# A minibinder on the helical face of a Treponema hydrolase

The surface covered by this 94-residue minibinder was mostly helical, with aromatic, aliphatic and acidic side chains bordered by loops and a little strand. It belonged to a Treponema cell wall-associated hydrolase (invasion-associated protein). All structures and binding effects described here were predicted by computation, and none is an experimental finding.

Target sequence: MKDYSKEAEENLKKYSDFLEVQGCGKVEMFHNLLAEFNGTPYVWGDETTESSDCSGTVCASLNALYKKNIRVTADSLYRNYFTAPAEDYEGIQAAFLLNKDGKAIHVAGYMGKGLFLNESSLEEHGGTPRTLSELKKMYSPYLLTRRKLKEGKWA

Starting binder: MKSRPEIEEEAKKAVEEIKKEGKSMPEIFVEIMKEKGLADELKEFLKEEGKSEKDITAQDVSDFILYLRVKKGIYDLNLIMQIHAILAALKKLQ

Structure prediction before any mutation:
């Protein structure tokens, strides 16, 4: 069942290593790694380009980038890792969907050029690049807010 | 699938061979994309960006790589890695 998932994980890591050797900076690498989830089917609890959930796309990309094996929820990403406010589109960042209690119930990583990779059961064709405006419309009236990965938190 | 050293070596050779013809960085990139079968994709990308082939910058190449994966759904990782290697080789010409 998971044979292709292991190959997909290895390929993401190979791609990350290749980008690093080519001289890509961390932010550009994150954008490119997220793009590999375009079309990835939604499966709750998964974190590979073969199948993934929302937080899985972000965790897998950061794991490949920083050579880690950290798997956490959207809320943990929000509370413990992406703790810096995002007033611009610089750095490694993501959009978080907050419920009425302030808990992050969804995350979409920023992949550059105004697009966020949205891995959601609401997406008909798997992981989908969406603008912030599209995400706000899809998830209205929930609060959508952006945060940056605090330097050193995944390293 | 080609190895990382093969991809890097091929990119260096392709860029250097075309540079010997006296061509500019934009001309080198356009010719290589044509050889890789990506001429139509590059034309569409440039049209959307409002740019001509002679105005291509290194940042435009980076944006084109993302365009291929986001807009055109290109999932051939070997091809994407080849384009990254071409960009790296072109940057060394500056």
């Amino acid at each position: 069942m998971k044979d292709y998932s292991k190959e997909a994980e290895e390929n993401l890591k190979k791609y990350s290593d290749f980008l690093e050797v080519q001289g890509c900076g961390k932010v550009e690498m994150f954008h490119n790694l997220l793009a590999e989830f375009n079309g990835t089917p939604y499966v709750w609890g998964d974190e590979t380009t073969e199948s993934s959930d929302c937080s899985g796309t972000v965790c897998a990309s950061l794991n490949a980038l920083y050579k880690k094996n950290i798997r956490v929820t959207a809320d943990s990403l929000y509370r413990n890792y992406f703790t810096a406010p995002a007033e611009d589109y610089e750095g490694i960042q993501a959009a978080f969907l907050l419920n009425k209690d302030g808990k992050a119930i969804h995350v979409a990583g920023y992949m550059g050029k105004g697009l966020f990779l949205n891995e959601s059961s609401l997406e008909e064709h798997g992981g989908t690049p969406r603008t912030l405006s599209e995400l706000k419309k899809m998830y209205s009236p929930y609060l959508l807010t952006r945060r940056k990965l605090k330097e050193g938190k995944w390293a | 699938m080609k190895s990382r050293p093969e991809i890097e070596e091929e990119a260096k050779k392709a860029v250097e061979e075309i540079k010997k013809e006296g061509k500019s960085m934009p001309e080198i990139f356009v010719e290589i994309m044509k050889e890789k079968g990506l001429a139509d994709e590059l034309k569409e990308f440039l049209k959307e960006e409002g740019k001509s082939e002679k105005d291509i910058t290194a940042q435009d190449v980076s944006d084109f790589i993302l365009y291929l994966r986001v807009k055109k759904g290109i999932y051939d990782l070997n091809l994407i890695m080849q384009i990254h290697a071409i960009l790296a080789a072109l940057k060394k010409l500056q």

At the start, binder helices 1 and 5 lay over target Y15, F18, L19, V21 and Q22, while helix 4 met target A35, E36, N38, M111, K113 and P129. Each round tested one binder substitution against the working design, meaning the best variant up to that point.

## Helix 1 and the end of helix 4

In the first round, R4K likely made the binder looser than the starting design. Binder R4, in helix 1, had rested against target F18 and V21, whereas the lysine variant could not be placed reliably on the target. Keeping the positive charge was apparently not enough to reproduce arginine's fit, and the substitution was dropped.

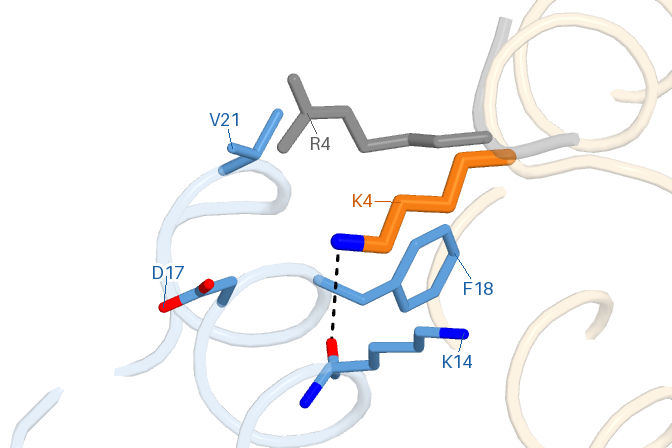
R4K is shown with the old side chain in gray, the new one in orange, and target K14, D17, F18 and V21 in blue. Each close-up shows one of several predicted models, with close polar atoms joined by dashes; some don't hold up in repeat predictions, and the text doesn't count them.

Introducing R69Q into helix 4 lowered the binder's predicted affinity. The arginine had packed against target A35, formed a salt bridge with E36 and made a backbone hydrogen bond to N38. No dependable binding arrangement emerged with glutamine. Being shorter and uncharged, it could not supply the salt bridge, a plausible reason for the loss, and R69 stayed.

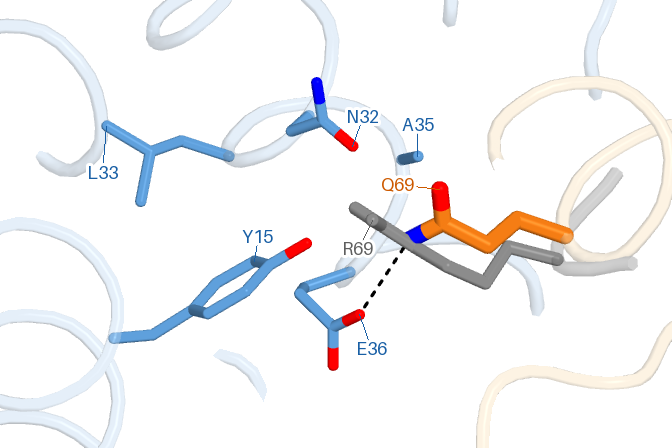
R69Q is shown with target Y15, N32, L33, A35 and E36.

With R4V, the modelled binder held the target about as firmly as before. Valine kept the contact with target F18 but lost V21. Elsewhere, binder E49 gained a salt bridge with target K113, and binder R69 added packing against target E36. A long, basic side chain thus seemed dispensable at position 4, but without a gain the working design stood.

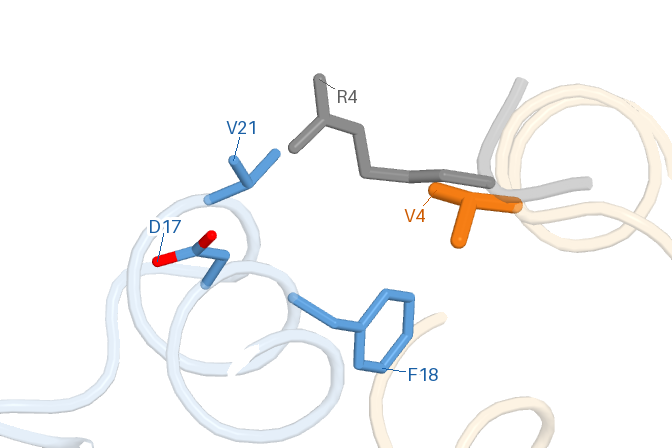
R4V is shown beside target D17, F18 and V21.

The V70M variant was predicted to bind much like the working design. In helix 4, valine had packed against target M111 and P129. Methionine kept M111, exchanged P129 for K113 and L115, and made a backbone hydrogen bond to N38. This patch appeared to accept either hydrophobic side chain, with no net reward for the longer reach, so V70 remained.

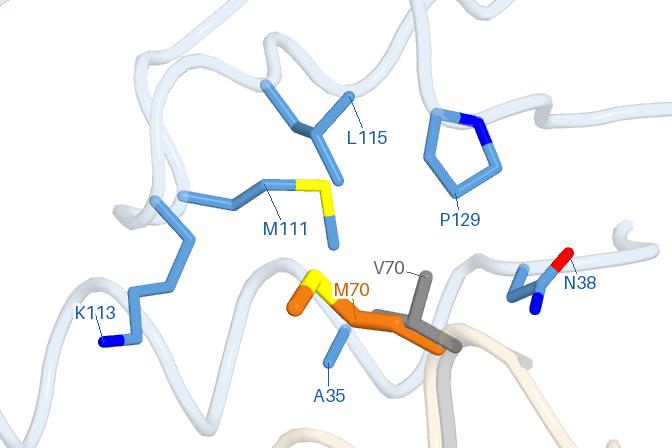
V70M is shown among target A35, N38, M111, K113, L115 and P129.

In the computed complex, R69V was an affinity-reducing change and was set aside. Arginine's contacts with target A35, E36 and N38 gave way to an uncertain placement of the binder. Since neither polar glutamine nor nonpolar valine could stand in, the position probably depended on arginine's length, its charge, or both.

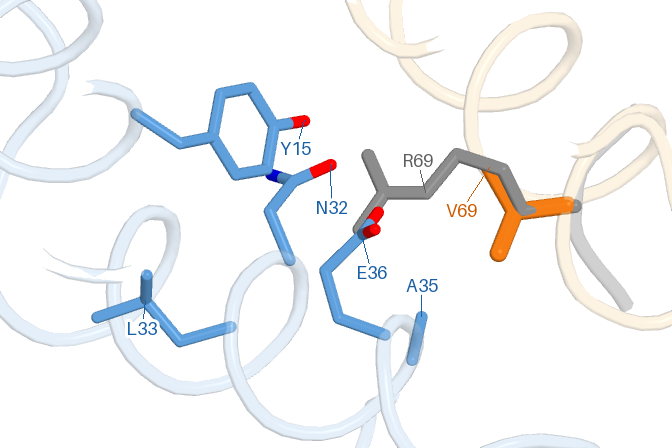
The R69V variant is laid onto the earlier design's pose, with target Y15, N32, L33, A35 and E36.

## The surfaces around target F18 and E28

For predicted binding, A85Q was detrimental. Binder A85, in helix 5, had only grazed target F18 and Q22, and the glutamine variant had no well-defined position on the target. A light contact need not mean spare room: the larger side chain may have crowded the two surfaces. Alanine was retained.

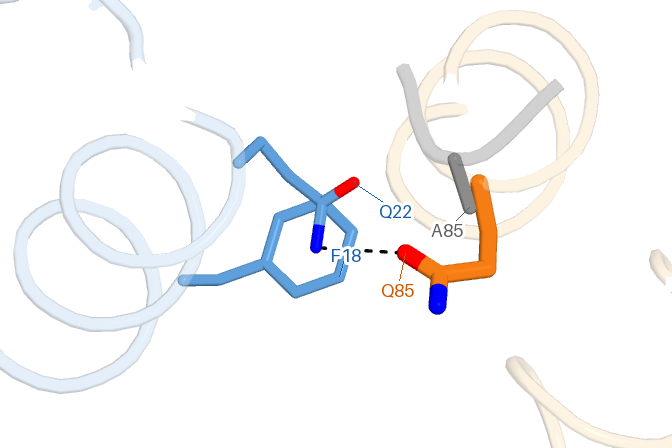
A85Q is shown beside target F18 and Q22.

S62Q, in helix 4, likely loosened binding relative to the working design. Serine had just brushed target E28, and with glutamine the complex was too uncertain to read. Although an amide can donate a hydrogen bond to glutamate, the extra length may have been hard to accommodate. The substitution was not kept.

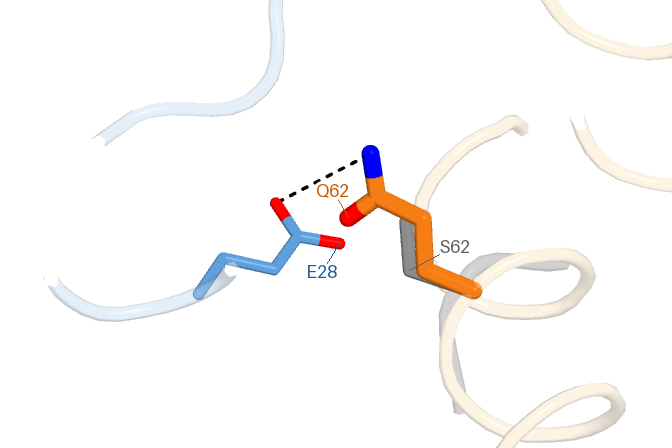
S62Q is shown beside target E28.

Introducing S62N also lowered the computed affinity. Serine's faint contact with target E28 was again replaced by a poorly defined complex. Shortening the amide side chain by one carbon had not restored binding, which suggested that even asparagine was too large here. S62 stayed.

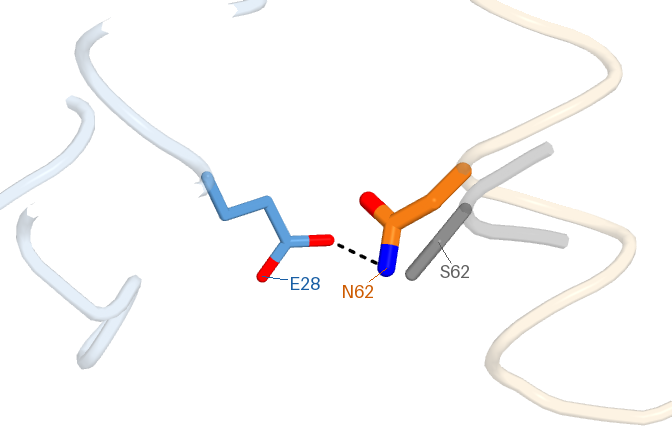
S62N is shown beside target E28.

With R4E, the binder was predicted to hold the target far more firmly, and this variant became the working design. Glutamate kept the packing on target F18 and lost V21. Binder E49 gained a salt bridge with target K113, and binder L66 met target M111.

A negative charge may have suited nearby target K14 or the start of the binder's own helix, where acidic residues are generally favorable. Either would fit glutamate's lead over valine, arginine and lysine. However, no K14 salt bridge appeared, acidic target D17 was also close, and R4V had gained the same E49 bridge without benefit. The contacts did not explain the size of the effect.

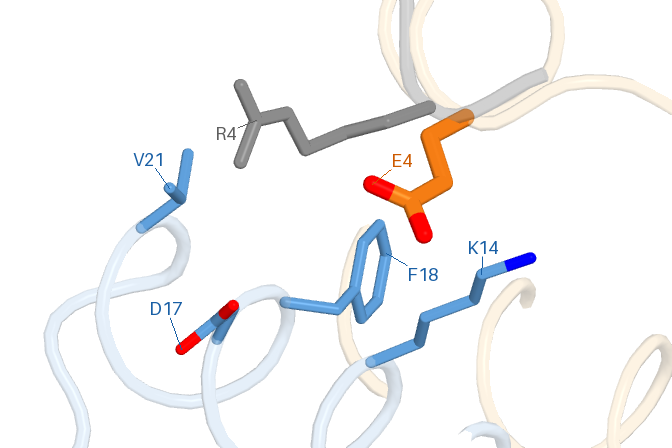
R4E is shown with target K14, D17, F18 and V21.

The S62H variant was a far weaker binder in the model than the new working design, and was discarded. By now serine formed a hydrogen bond to target E28. Histidine made that bond too and added packing against E28, so the contacts alone did not account for the loss. A cost of fitting in the ring would agree with the results for both amides.

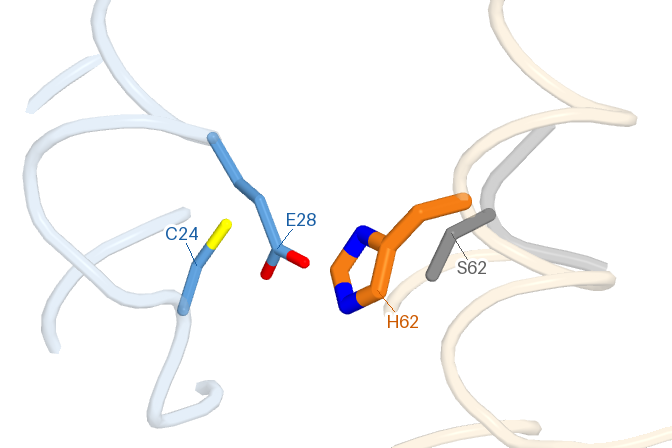
S62H is shown with target C24 and E28.

For the modelled complex, A85T was a strongly affinity-reducing change. Where alanine had sat lightly against target F18 and Q22, threonine left no trustworthy arrangement. It is bulkier, branches next to the backbone and favors helices less, any of which could have disturbed helix 5. A85 was kept.

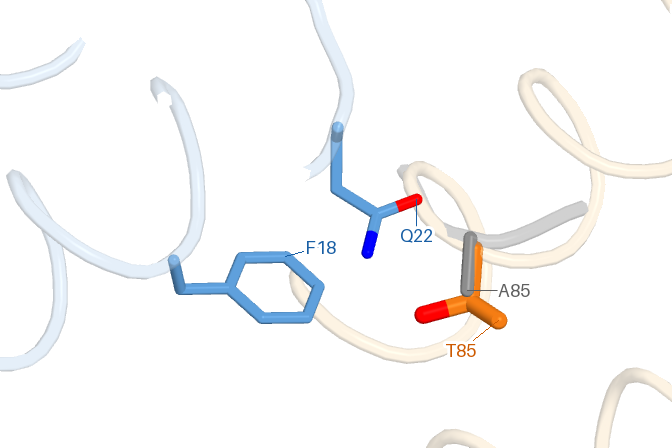
A85T is shown beside target F18 and Q22.

## The binder's helices in and around the contact surface

For computed binding, I18G was beneficial, and it joined R4E in the working design. Neither isoleucine nor glycine at this helix 1 position made a lasting contact with the target, so the interface offered no explanation. Glycine might have altered how the binder's helices settled against one another, but that remained conjecture.

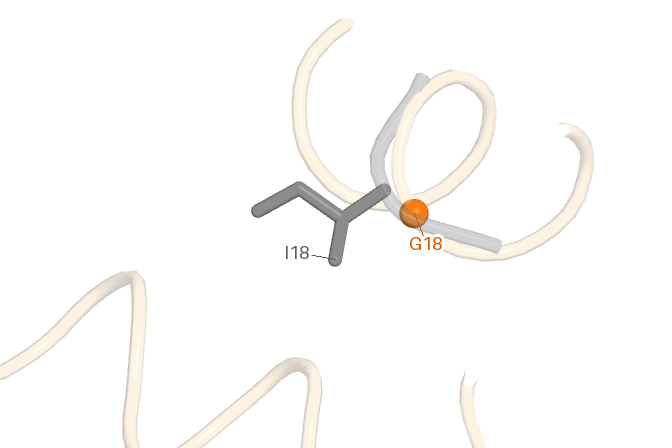
I18G is shown with no target residue close enough to be drawn.

I80L likely made the binder tighter than the working design, and it too was carried forward. By this stage the helix 5 isoleucine only skimmed target Y15, and leucine lightly touched both Y15 and E36. The clearer changes lay in helix 4. Binder L66 moved from target M111 to H31 and N32, and binder R69 traded its backbone hydrogen bond with target N38 for a bond to the backbone of E36. Leucine has the same size as isoleucine but branches farther out, so its shape may have let the neighboring helix sit better.

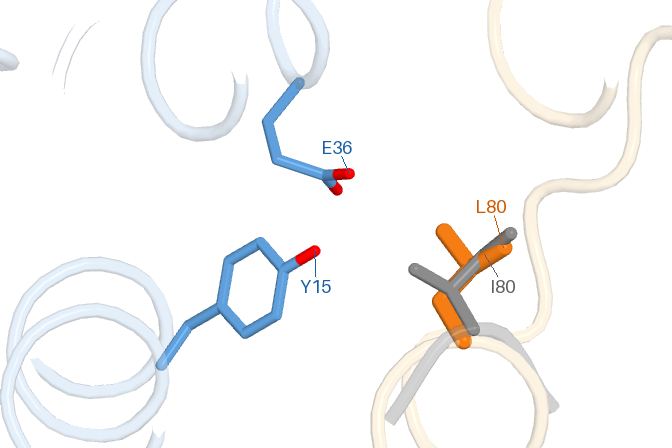
I80L is shown with target Y15 and E36.

Introducing E49Q into helix 3 lowered the expected affinity. Glutamate had formed a salt bridge with target K113, whereas glutamine made no persistent target contact. Because the two side chains are nearly the same size, the comparison pointed to the negative charge as the useful feature. E49 remained.

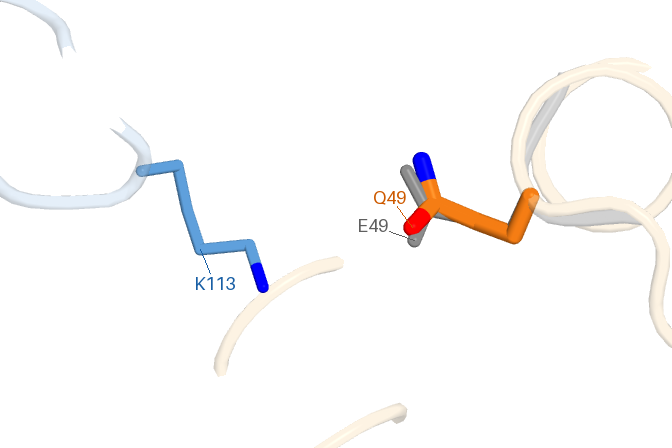
E49Q is shown beside target K113.

With A85Y, the modelled binder held the target far less firmly. Alanine's slight contact with target F18 and Q22 gave way to an unresolved complex. An aromatic ring might in principle stack on F18, but three chemically different replacements had now fared worse, and all were larger than alanine. Limited space was the simplest inference, and A85 stayed.

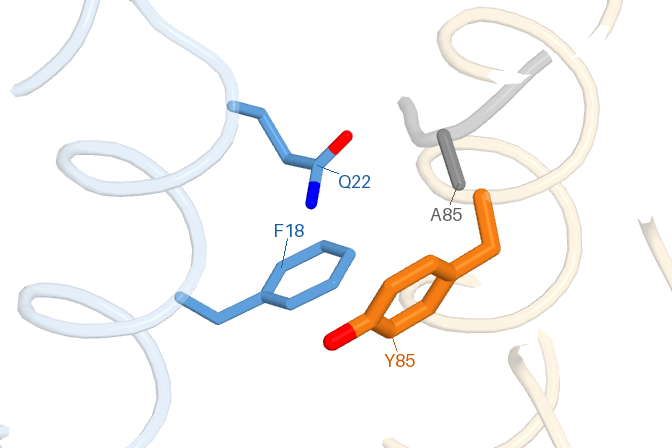
A85Y is shown beside target F18 and Q22.

The V61I variant was essentially no different from the working design in predicted binding. Neither residue at this helix 4 position engaged the target steadily. An extra carbon in a similar branched side chain appeared to be tolerated but offered no advantage, so valine was retained.

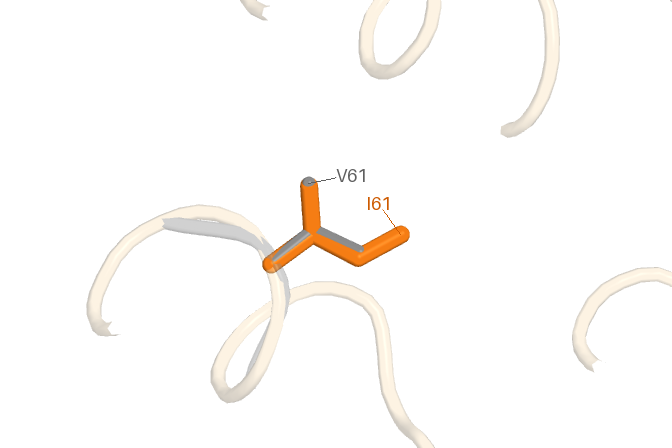
V61I is shown with no target residue near enough to be drawn.

In the predicted complex, M81V was a sharply affinity-reducing change and was not adopted. Binder M81, in helix 5, had lain against target Y15 and F18, while the valine variant could not be positioned with confidence. Methionine's long, flexible, sulfur-containing side chain fits well against aromatic rings, and the short, branched valine probably could not reach both.

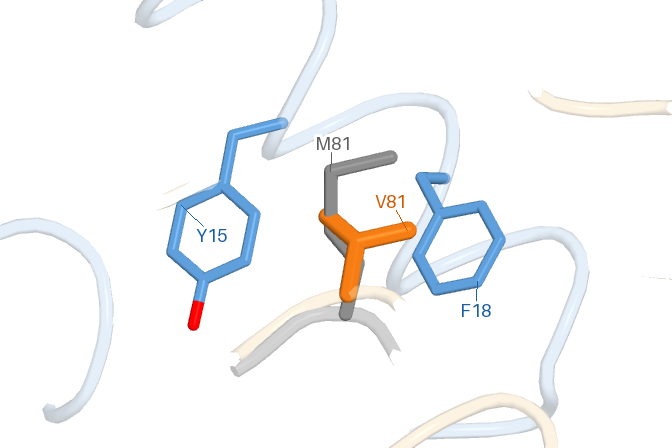
M81V is shown with target Y15 and F18.

## The interface as a whole

The best design overall carried R4E, I18G and I80L, and was predicted to bind far better than the start, with a confidently modelled interface.

Final binder: MKSEPEIEEEAKKAVEEGKKEGKSMPEIFVEIMKEKGLADELKEFLKEEGKSEKDITAQDVSDFILYLRVKKGIYDLNLLMQIHAILAALKKLQ

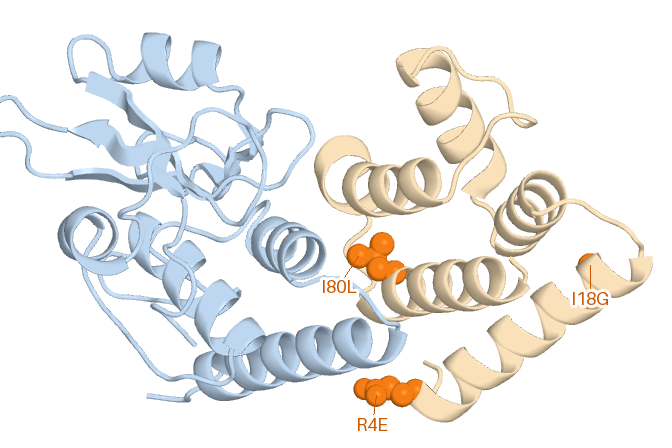
The whole final complex is shown with the target in pale blue, the binder in pale orange, and side chains that differ from the start as orange spheres.

The predictions favored a binder that covered the target's aromatic pair, with binder E4 and I7 on F18, L77 on Y15, and a long, flexible M81 across both. Glutamate was much the best residue tried at position 4. Binder H84 packed against target Y15 and L19 and hydrogen-bonded to Y15 and N32, while binder E8 and A88 met target Q22. Of these positions, only 4 and 81 were varied.

Across the rest of the site, the predictions favored complementary charges: binder R69 against target E36, and binder E49, alongside the untested D63, against target K113. Hydrophobic packing accompanied them, from binder L66 on target H31 and N32 and from valine or methionine at binder position 70 on target M111. Leucine at binder position 80 and glycine at 18 were also preferred, apparently for indirect reasons.

The binder changes to avoid, by these predictions, were lysine at position 4, loss of the charge at 49 or 69, shortening M81 to valine, and enlarging S62 or A85, where a small serine and alanine suited the target better than every replacement tried.